Amino acid replacements in an antibody Fv designed against an ABM domain-containing protein

Target, an ABM domain-containing protein from Rhodobacterales: MSYVTITTWEIEDGIDYDIFLRAIEEKRLPALKGFGASRVTVIRTSNRTSAAITEWPDKATRDAAELKIDEVRRSVHKEDRTRMTGEMKGQIVADV

Starting Fv, with the heavy and light chains each numbered sequentially: VH: QVQLVQSGAEVKKPGASVKVSCKASGYTFTTFFINWVRQATGQGLEWMGWIFPGTGITGYAQKFQGRVTMTRNTSISTAYMELSSLRSEDTAVYYCAREVTGPSVYVLGYWGQGTTVTVSS VL: QSVLTQPPSVSAAPGQKVTISCSGSSSNIGSNPVSWYQQLPGTAPKLLIYDNNKRPSGIPDRFSGSKSGTSATLGITGLQTGDEADYYCGTRPGEDSLDGVFGGGTKLTVL

The predicted pose of the binder on its target:
């Protein structure tokens, strides 16, 4: 059963969203796929906020990747001047 | 085809530094951890540290803290290991290795050919 | 001295079977998956077993792995002269670590 994580992010004042998006596309999205994610989707929620939706094959795969995910998140705060503002996780129970 | 191709053999004097390169091909360089492992003649494998090329973050074995620096250049898909204040005991073959795809940590599925570093007066 | 203890050497005749042990502690083998590596003379190591008992593609099923408590075992059946190599176990030193550690290695001689 597929498992999803949803994270929300705030971009520091003075950082262009397009610069943030390039960093995500070059670093974060490929990393999550390499750790075993099946799909990663990023949406823009305002000029300074974003959300990432990561699908995993199952909860076990996501949990096994936790150390790698945590290490990458720490670097994103430091290097890309963004911070995570929320996280939700759960199993997909219905879709179309 | 995943490949890791390392720089050529080095001869150094005690007190010098060496920088070994590891050029990756056949995969997205920024998405997989690279580990460095060395092996002195007739000895076992010794883990030195890891780098995550996507962010440049590193973790080093305590034995090498203060002497080792692991870096990368993502535009040419190349990882580097630099060891300073060389001693004769640092004479070894140095390997880079990539982790397998997936969530597993420290499963080294792909190895470079090794770089011999000789430290002698 | 590695925190993962392997016998320095083992030997057996072609066609026989051997086991190679790797002993550790609760913080390393007891809490983390074990991998095994084969190093043929003059070559880089090669991944043989991961996640305790899984074989990568291309590794014959006469190679097997297991883990019990704080010990791991590599099994090799149907020994061939080409199996003569050094064998290393590897794992993480702690549950929350991205770091690694190898056993001291075992030299397999096929007589």
């Amino acid at each position: 059963m597929s498992y999803v994580t949803i994270t929300t992010w705030e971009i520091e004042d003075g950082i262009d969203y397009d610069i943030f998006l390039r960093a995500i596309e070059e670093k974060r999205l490929p990393a999550l796929k390499g750790f075993g994610a099946s799909r990663v989707t990023v949406i823009r929620t305002s000029n300074r906020t974003s959300a990432a939706i990561t699908e995993w094959p199952d909860k076990a795969t996501r949990d096994a990747a936790e150390l790698k995910i945590d290490e990458v998140r720490r670097s994103v705060h430091k290097e890309d001047r963004t911070r995570m503002t929320g996280e939700m996780k759960g199993q997909i129970v219905a879709d179309v | 085809q995943v490949q890791l191709v390392q720089s050529g053999a080095e001869v150094k004097k005690p007190g010098a530094s060496v920088k070994v390169s590891c050029k990756a091909s056949g995969y997205t360089f920024t998405t997989f951890f690279i580990n460095w492992v060395r092996q002195a003649t007739g000895q076992g494998l010794e883990w030195m540290g890891w780098i995550f090329p996507g962010t440049g973050i590193t973790g080093y074995a305590q034995k090498f803290q203060g002497r080792v620096t692991m870096t990368r250049n993502t535009s040419i898909s190349t990882a580097y290991m630099e060891l300073s204040s060389l001693r004769s005991e640092d004479t070894a073959v140095y390997y880079c290795a990539r982790e397998v795809t997936g969530p597993s940590v420290y499963v080294l599925g792909y190895w470079g050919q090794g770089t011999t570093v000789t430290v002698s007066s | 001295q590695s925190v993962l203890t392997q016998p320095p050497s083992v030997s057996a005749a072609p066609g026989q079977k051997v086991t190679i042990s790797c002993s550790g502690s609760s913080s390393n083998i007891g809490s983390n998956p074990v991998s095994w590596y084969q190093q043929l003379p003059g070559t880089a190591p090669k991944l043989l077993i991961y996640d305790n008992n899984k074989r990568p593609s291309g590794i014959p099923d006469r190679f097997s792995g297991s883990k019990s408590g704080t010990s791991a075992t590599l099994g090799i059946t149907g020994l061939q002269t080409g199996d003569e190599a050094d064998y290393y176990c590897g794992t993480r030193p702690g549950e929350d670590s991205l770091d690694g550690v190898f056993g001291g290695g075992t030299k397999l001689t096929v007589l």

All structures and binding changes described here are the predictions of a computational model, not experimental observations.

Design 1. Heavy T31Y+F33Y+G54Y introduces three tyrosines into the starting design. Heavy Thr31 rests against target Pro30 and Ala31, heavy Phe33 lies against target Phe35 and Lys68, and heavy Gly54 only grazes target Lys27. Predicted binding is much weaker, and the antibody can no longer be placed reliably on the target. The added bulk may crowd the interface, although the effects of the replacements cannot be separated. The starting sequence remains the best design so far.

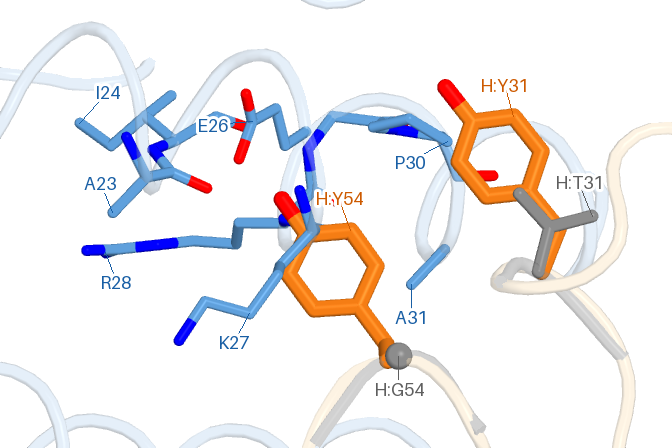
Heavy T31Y and G54Y overlaid on the earlier pose near target Lys27, Pro30 and Ala31, with old side chains gray, new ones orange and target residues blue. The close-ups each come from a single predicted structure, whose polar contacts are dashed; only those that persist from model to model count as bonds in the text.

Design 2. Heavy S104K replaces a CDR-H3 serine whose backbone hydrogen bonds to target Lys68. This change alone makes predicted binding much weaker, and it is not kept. No dependable model of the complex emerges. One plausible reason is that a long, positive side chain is poorly tolerated so close to the positive target lysine.

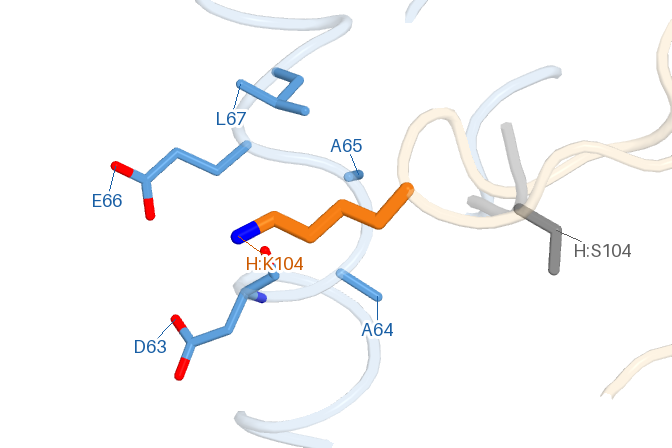
Heavy S104K overlaid on the earlier pose, beside target residues Asp63 to Leu67.

Design 3. Heavy T30K+W50H+V105D alters each heavy-chain CDR. Heavy Thr30 brushes target Glu26 and Pro30, heavy Trp50 lies against target Glu71, and heavy Val105 contacts target Lys68. The result is much weaker predicted binding, with an uncertain binding position, and the set is dropped. Although aspartate could in principle pair with the lysine, losing the nonpolar surfaces of valine and tryptophan may cost more.

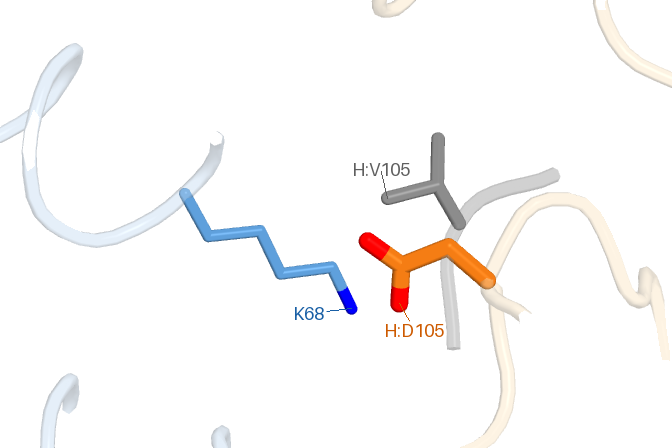
Heavy V105D and target Lys68, shown on the earlier pose.

Design 4. Heavy P103Y is combined with light E95S. Heavy Pro103 sits against target Thr61, Ala64 and Ala65, whereas light Glu95 hardly reaches target Leu67. Predicted binding is much weaker than for the starting design, and the arrangement of the complex is unresolved. A rigid tyrosine ring may be too large for this close approach to the target helix, but a light-chain contribution cannot be excluded.

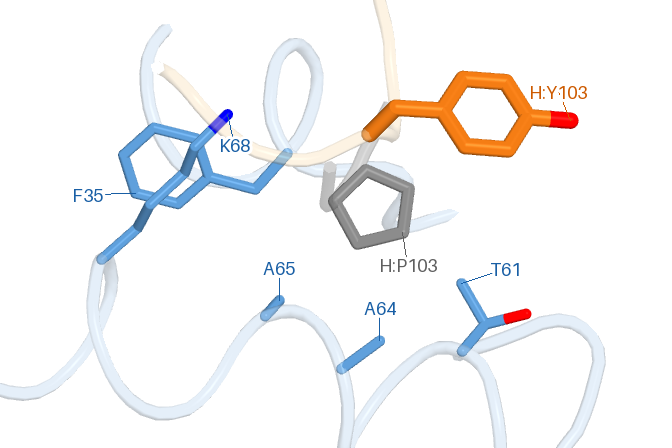
Heavy P103Y on the earlier pose, among target Phe35, Thr61, Ala64, Ala65 and Lys68.

Design 5. Heavy P103T+Y106L accompanies light I29L. Of the original residues, only heavy Pro103 contacts the target consistently, at Thr61, Ala64 and Ala65. The combination gives much weaker predicted binding and is discarded. Without a trustworthy model of the complex, the contacts offer no explanation. Threonine may suit this site poorly, or either leucine may disturb the packing that supports the loops.

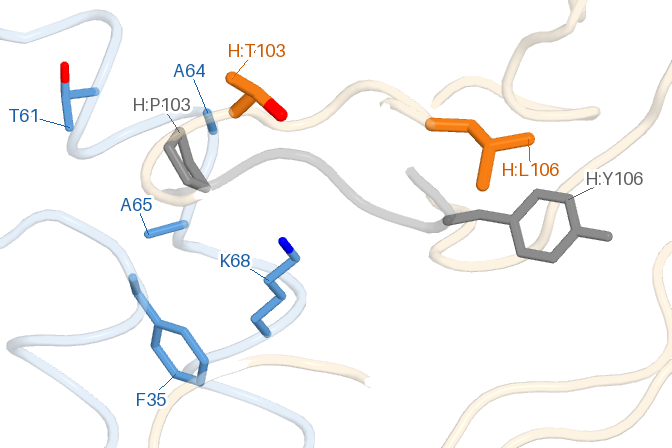
Heavy P103T and Y106L with target Phe35, Thr61, Ala64, Ala65 and Lys68.

Design 6. The replacements are heavy E99W+G102I and light D96Y. Heavy Glu99 forms a salt bridge with target Lys68, and the backbone of heavy Gly102 hydrogen bonds to that lysine and to the backbone of target Gly34. Light Asp96 skims target Leu67. Predicted binding becomes much weaker, with no well-defined complex, so the starting design stands. Tryptophan cannot form the salt bridge, which is a likely cause, though the other large side chains may also interfere.

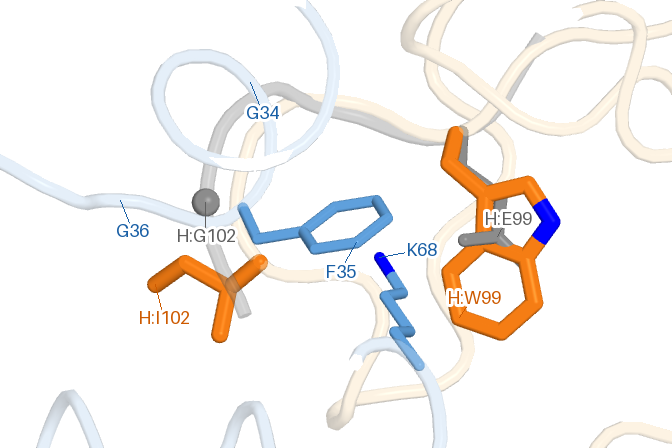
Heavy E99W and G102I on the earlier pose, near target Gly34, Phe35, Gly36 and Lys68.

Design 7. Heavy F52Y+G102P+P103Q changes CDR-H2 and CDR-H3. Heavy Phe52 lies against target Ala31, Phe35 and Val72, heavy Gly102 makes backbone hydrogen bonds to target Gly34 and Lys68, and heavy Pro103 contacts target Thr61, Ala64 and Ala65. Predicted binding is stronger, and this becomes the best design so far. Heavy Tyr52 keeps the contacts of the phenylalanine. Heavy Pro102 loses the bond to target Gly34, but retains the one to Lys68 and now touches Phe35. Heavy Gln103 hydrogen bonds to the backbone of target Phe35 and lies against that residue, Ala64 and Ala65. Nearby, heavy Thr31 exchanges its contact with target Pro30 for one with Gly34. Fuller engagement of target Phe35 probably underlies the gain, which cannot be assigned to any single replacement.

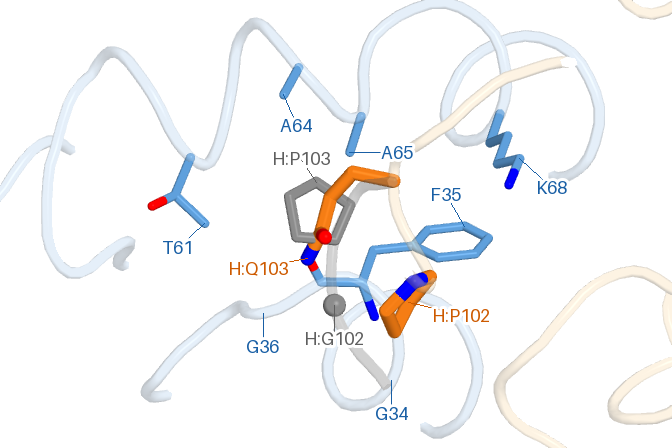
Heavy G102P and P103Q with target Gly34, Phe35, Ala64, Ala65 and Lys68.

Design 8. Heavy F33Y adds a hydroxyl to the ring that contacts target Phe35 and Lys68. Relative to design 7, predicted binding is weaker, so phenylalanine stays. The tyrosine touches the same target residues, and the contacts therefore do not explain the loss. Its hydroxyl may become partly buried without a good hydrogen-bonding partner.

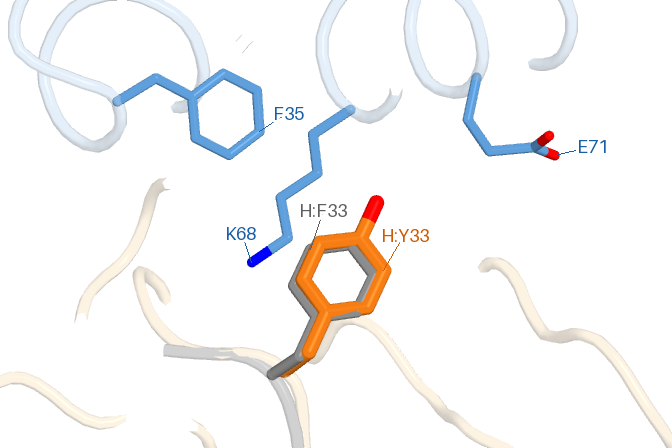
Heavy F33Y with target Phe35, Lys68 and Glu71.

Design 9. Heavy F33D+S104Y+V105D changes the surroundings of target Lys68. Heavy Phe33 and Val105 lie against that lysine, the phenylalanine also meets target Phe35, and heavy Ser104 hydrogen bonds to the lysine through its backbone. Much weaker predicted binding follows, with no reliable placement, and none of the replacements is retained. This suggests that extra negative charge cannot substitute for nonpolar packing around the lysine, though the tyrosine may also be responsible.

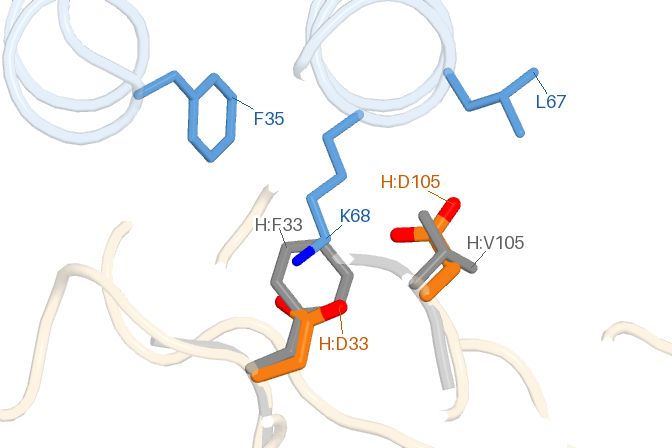
Heavy F33D and V105D on the earlier pose, near target Phe35, Leu67 and Lys68.

Design 10. Heavy E99D shortens the side chain that forms the salt bridge with target Lys68 by one methylene, while preserving its charge. Predicted binding is much weaker, and glutamate is kept. The modelled complex is too uncertain to show new contacts. Reach appears to matter here as well as charge, since aspartate probably cannot bring its carboxylate to the same place.

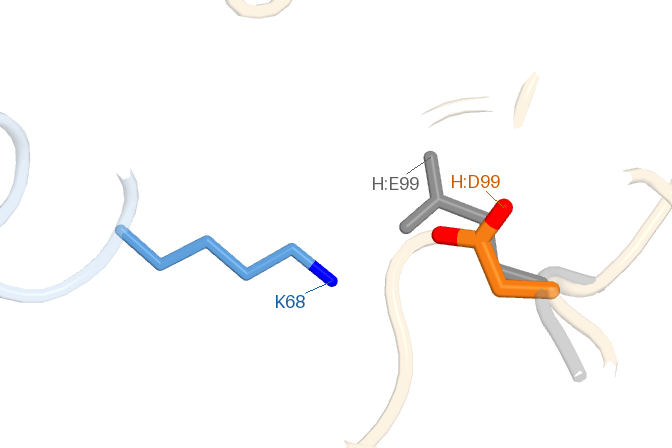
Heavy E99D overlaid on the earlier pose, with target Lys68.

Design 11. Heavy Q103T+V105Q makes two replacements in CDR-H3. Heavy Gln103 hydrogen bonds to the backbone of target Phe35 and contacts Phe35, Ala64 and Ala65, while heavy Val105 rests on target Lys68. The pair yields much weaker predicted binding than design 7, with no settled binding position. Threonine is probably too short to reproduce the glutamine hydrogen bond, and a polar residue at heavy position 105 may add to the loss.

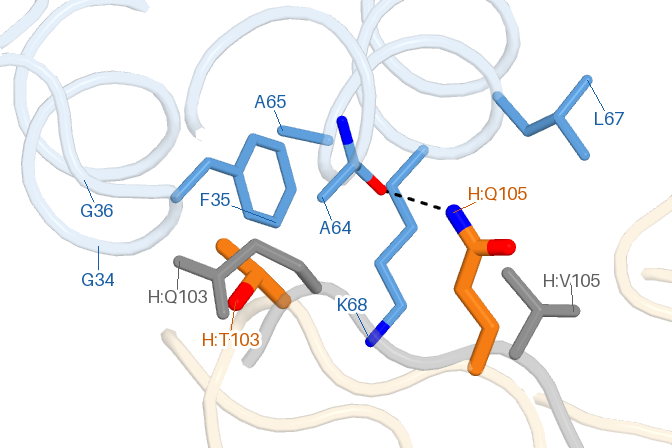
Heavy Q103T and V105Q with target Phe35, Ala64, Ala65, Leu67 and Lys68.

Design 12. Heavy G54L adds a side chain at a CDR-H2 position that has no consistent target contact in design 7. Predicted binding is much stronger, making this the best design so far. Heavy Leu54 lies against target Pro30 and Ala31. Because it is the only replacement, the gain belongs to it, most likely because leucine covers a small nonpolar patch of helix that glycine leaves open.

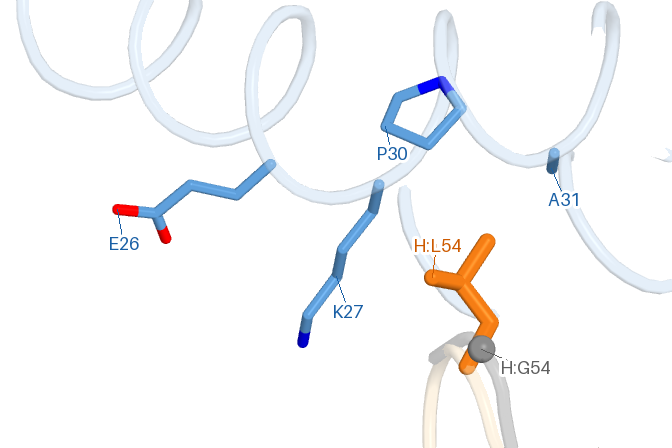
Heavy G54L with target Glu26, Lys27, Pro30 and Ala31.

Design 13. Heavy E99W, previously part of design 6, is now made alone at the glutamate that pairs with target Lys68. Compared with design 12, predicted binding is much weaker, and the replacement is rejected. The antibody cannot be positioned with any certainty. The large, uncharged ring presumably leaves the lysine without its countercharge and may crowd it as well.

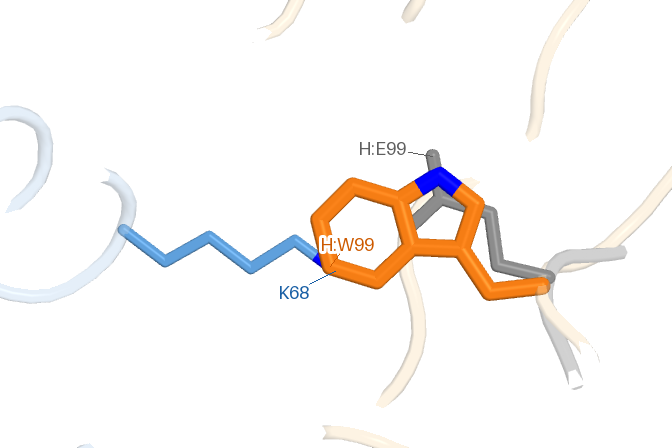
Heavy E99W and target Lys68, shown on the earlier pose.

Design 14. Light D96Q removes the charge from a CDR-L3 residue in marginal contact with target Leu67. Predicted binding is essentially unchanged, and design 12 remains the best design so far. The glutamine makes the same glancing contact, suggesting that the negative charge at this peripheral position contributes little.

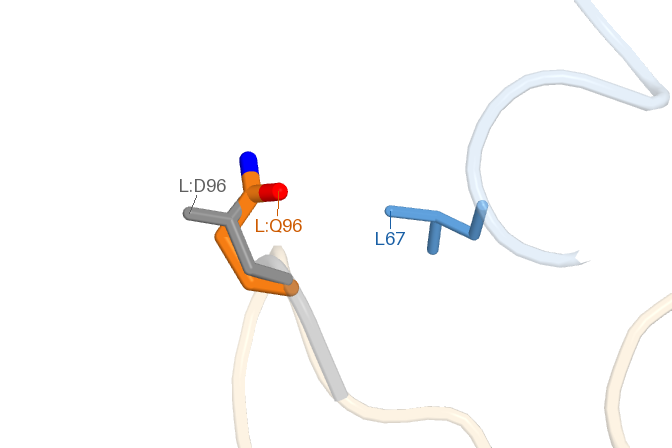
Light D96Q with target Leu67.

Design 15. Heavy P102Q+V105D exchanges two nonpolar residues for polar ones. In design 12, heavy Pro102 touches target Gly34 and Phe35 and makes a backbone hydrogen bond to target Lys68, which heavy Val105 also contacts. Predicted binding turns out much weaker, and neither change is carried forward. Heavy Gln102 keeps the hydrogen bond and the contact with target Gly34 but loses Phe35, and heavy Asp105 scarcely reaches the lysine. Elsewhere, heavy Gln103 loses target Ala64, while light Leu98 gains contact with target Lys68. The likely cost is reduced nonpolar packing, with no new salt bridge to compensate.

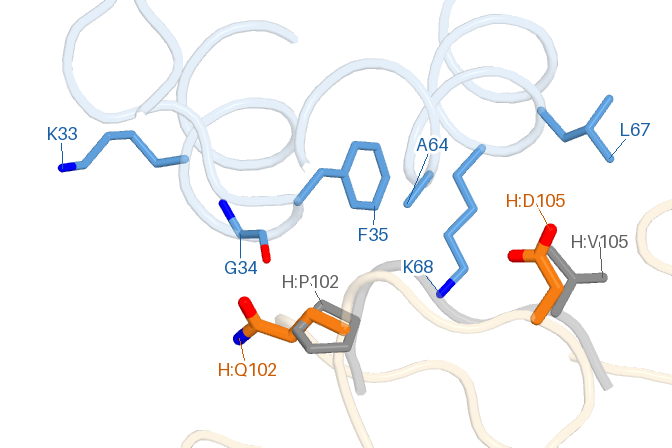
Heavy P102Q and V105D with target Gly34, Phe35, Ala64 and Lys68.

Design 16. Heavy Y52F+E99V restores the original ring at the site contacting target Ala31, Phe35 and Val72, and replaces the salt-bridge partner of target Lys68. The outcome is much weaker predicted binding and a poorly defined complex, so design 12 stands. Since the starting design accommodates heavy Phe52, and every other replacement of heavy Glu99 accompanies a large loss, the valine is the more probable cause.

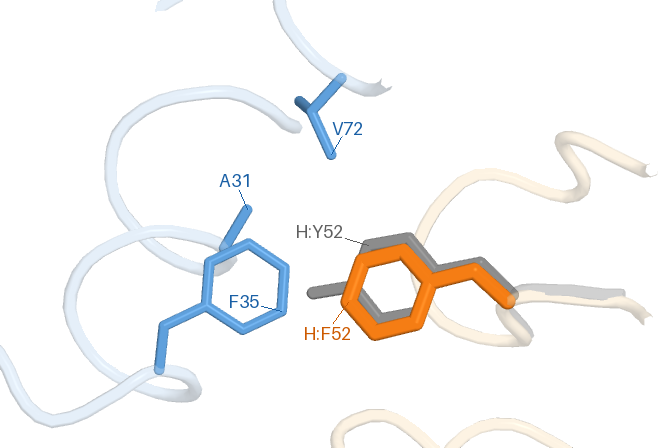
Heavy Y52F on the earlier pose, near target Ala31, Phe35 and Val72.

Design 17. Heavy Y52V+Q103L is paired with light L98F. Heavy Tyr52 contacts target Ala31, Phe35 and Val72, heavy Gln103 bonds to the target Phe35 backbone beside Ala64 and Ala65, and light Leu98 lies against target Leu67 and Glu71. Predicted binding is much weaker, no reliable complex is obtained, and the set is dropped. Valine offers less surface than the ring, leucine cannot form a side-chain hydrogen bond, and phenylalanine needs more room. Any of these could contribute.

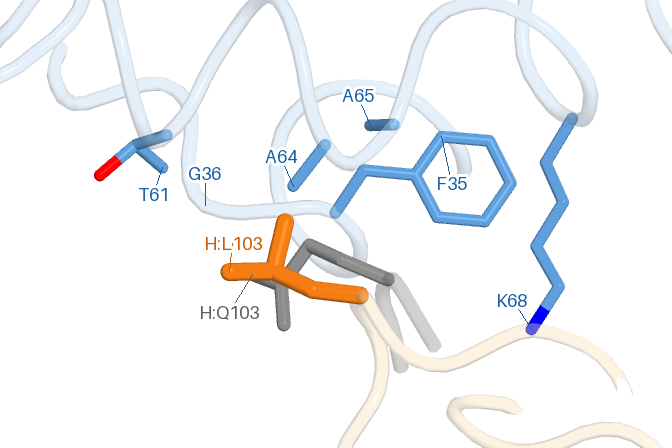
Heavy Q103L on the earlier pose, among target Phe35, Thr61, Ala64, Ala65 and Lys68.

Design 18. Heavy T55L is combined with light D96K. In design 12, heavy Thr55 contacts target Lys27, and light Asp96 just brushes target Leu67. Predicted binding is stronger, and both replacements are kept. Heavy Leu55 retains target Lys27 and also reaches Val72, while light Lys96 now rests against target Leu67. Heavy Ile57 loses its contacts with target Glu71 and Val72. Both longer side chains plausibly add hydrocarbon contact, but their individual shares are unknown.

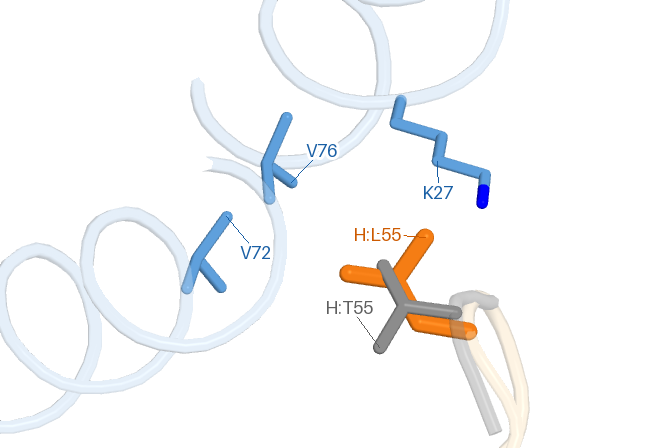
Heavy T55L with target Lys27, Val72 and Val76.

Design 18 is the best overall, carrying heavy F52Y+G54L+T55L+G102P+P103Q and light D96K. Its predicted binding is much stronger than that of the starting design, and its interface is modelled with confidence.

Final Fv sequence: VH: QVQLVQSGAEVKKPGASVKVSCKASGYTFTTFFINWVRQATGQGLEWMGWIYPLLGITGYAQKFQGRVTMTRNTSISTAYMELSSLRSEDTAVYYCAREVTPQSVYVLGYWGQGTTVTVSS VL: QSVLTQPPSVSAAPGQKVTISCSGSSSNIGSNPVSWYQQLPGTAPKLLIYDNNKRPSGIPDRFSGSKSGTSATLGITGLQTGDEADYYCGTRPGEKSLDGVFGGGTKLTVL

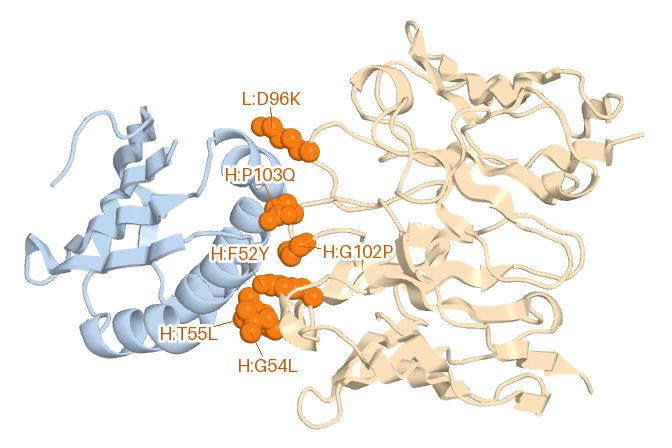
The whole final complex, with the target pale blue, the antibody pale orange and side chains that differ from the start shown as orange spheres.

The predictions favor a binder organized around target Lys68 and Phe35. For the lysine, they favor a salt bridge from glutamate at heavy position 99, backbone hydrogen bonds from heavy Pro102 and Ser104, and nonpolar contact from heavy Phe33 and Val105. Around target Phe35, they favor an aromatic ring at heavy 52, proline at heavy 102 and a glutamine at heavy 103 that reaches the target backbone, although these replacements are supported only as a group.

The clearest predicted gain comes from covering target Pro30 and Ala31 with leucine at heavy 54. Leucine at heavy 55, against target Lys27 and Val72, and lysine at light 96, against target Leu67, are favored as a pair. Heavy Thr31, Trp50 and Ile57 and light Leu98 complete the interface at target Gly34, Leu67, Glu71 and Ser75, but their individual requirements are untested.

The predictions argue against shortening heavy Glu99 or exchanging it for a nonpolar residue, against lysine at heavy 104, and against adding a hydroxyl to heavy Phe33. Polar or acidic residues at heavy 105, and tyrosine, threonine or leucine at heavy 103, also appear unfavorable, though they occur only alongside other replacements. Overall, the predictions favor preserving the geometry around target Lys68 while extending aliphatic contact over the neighboring helical surface.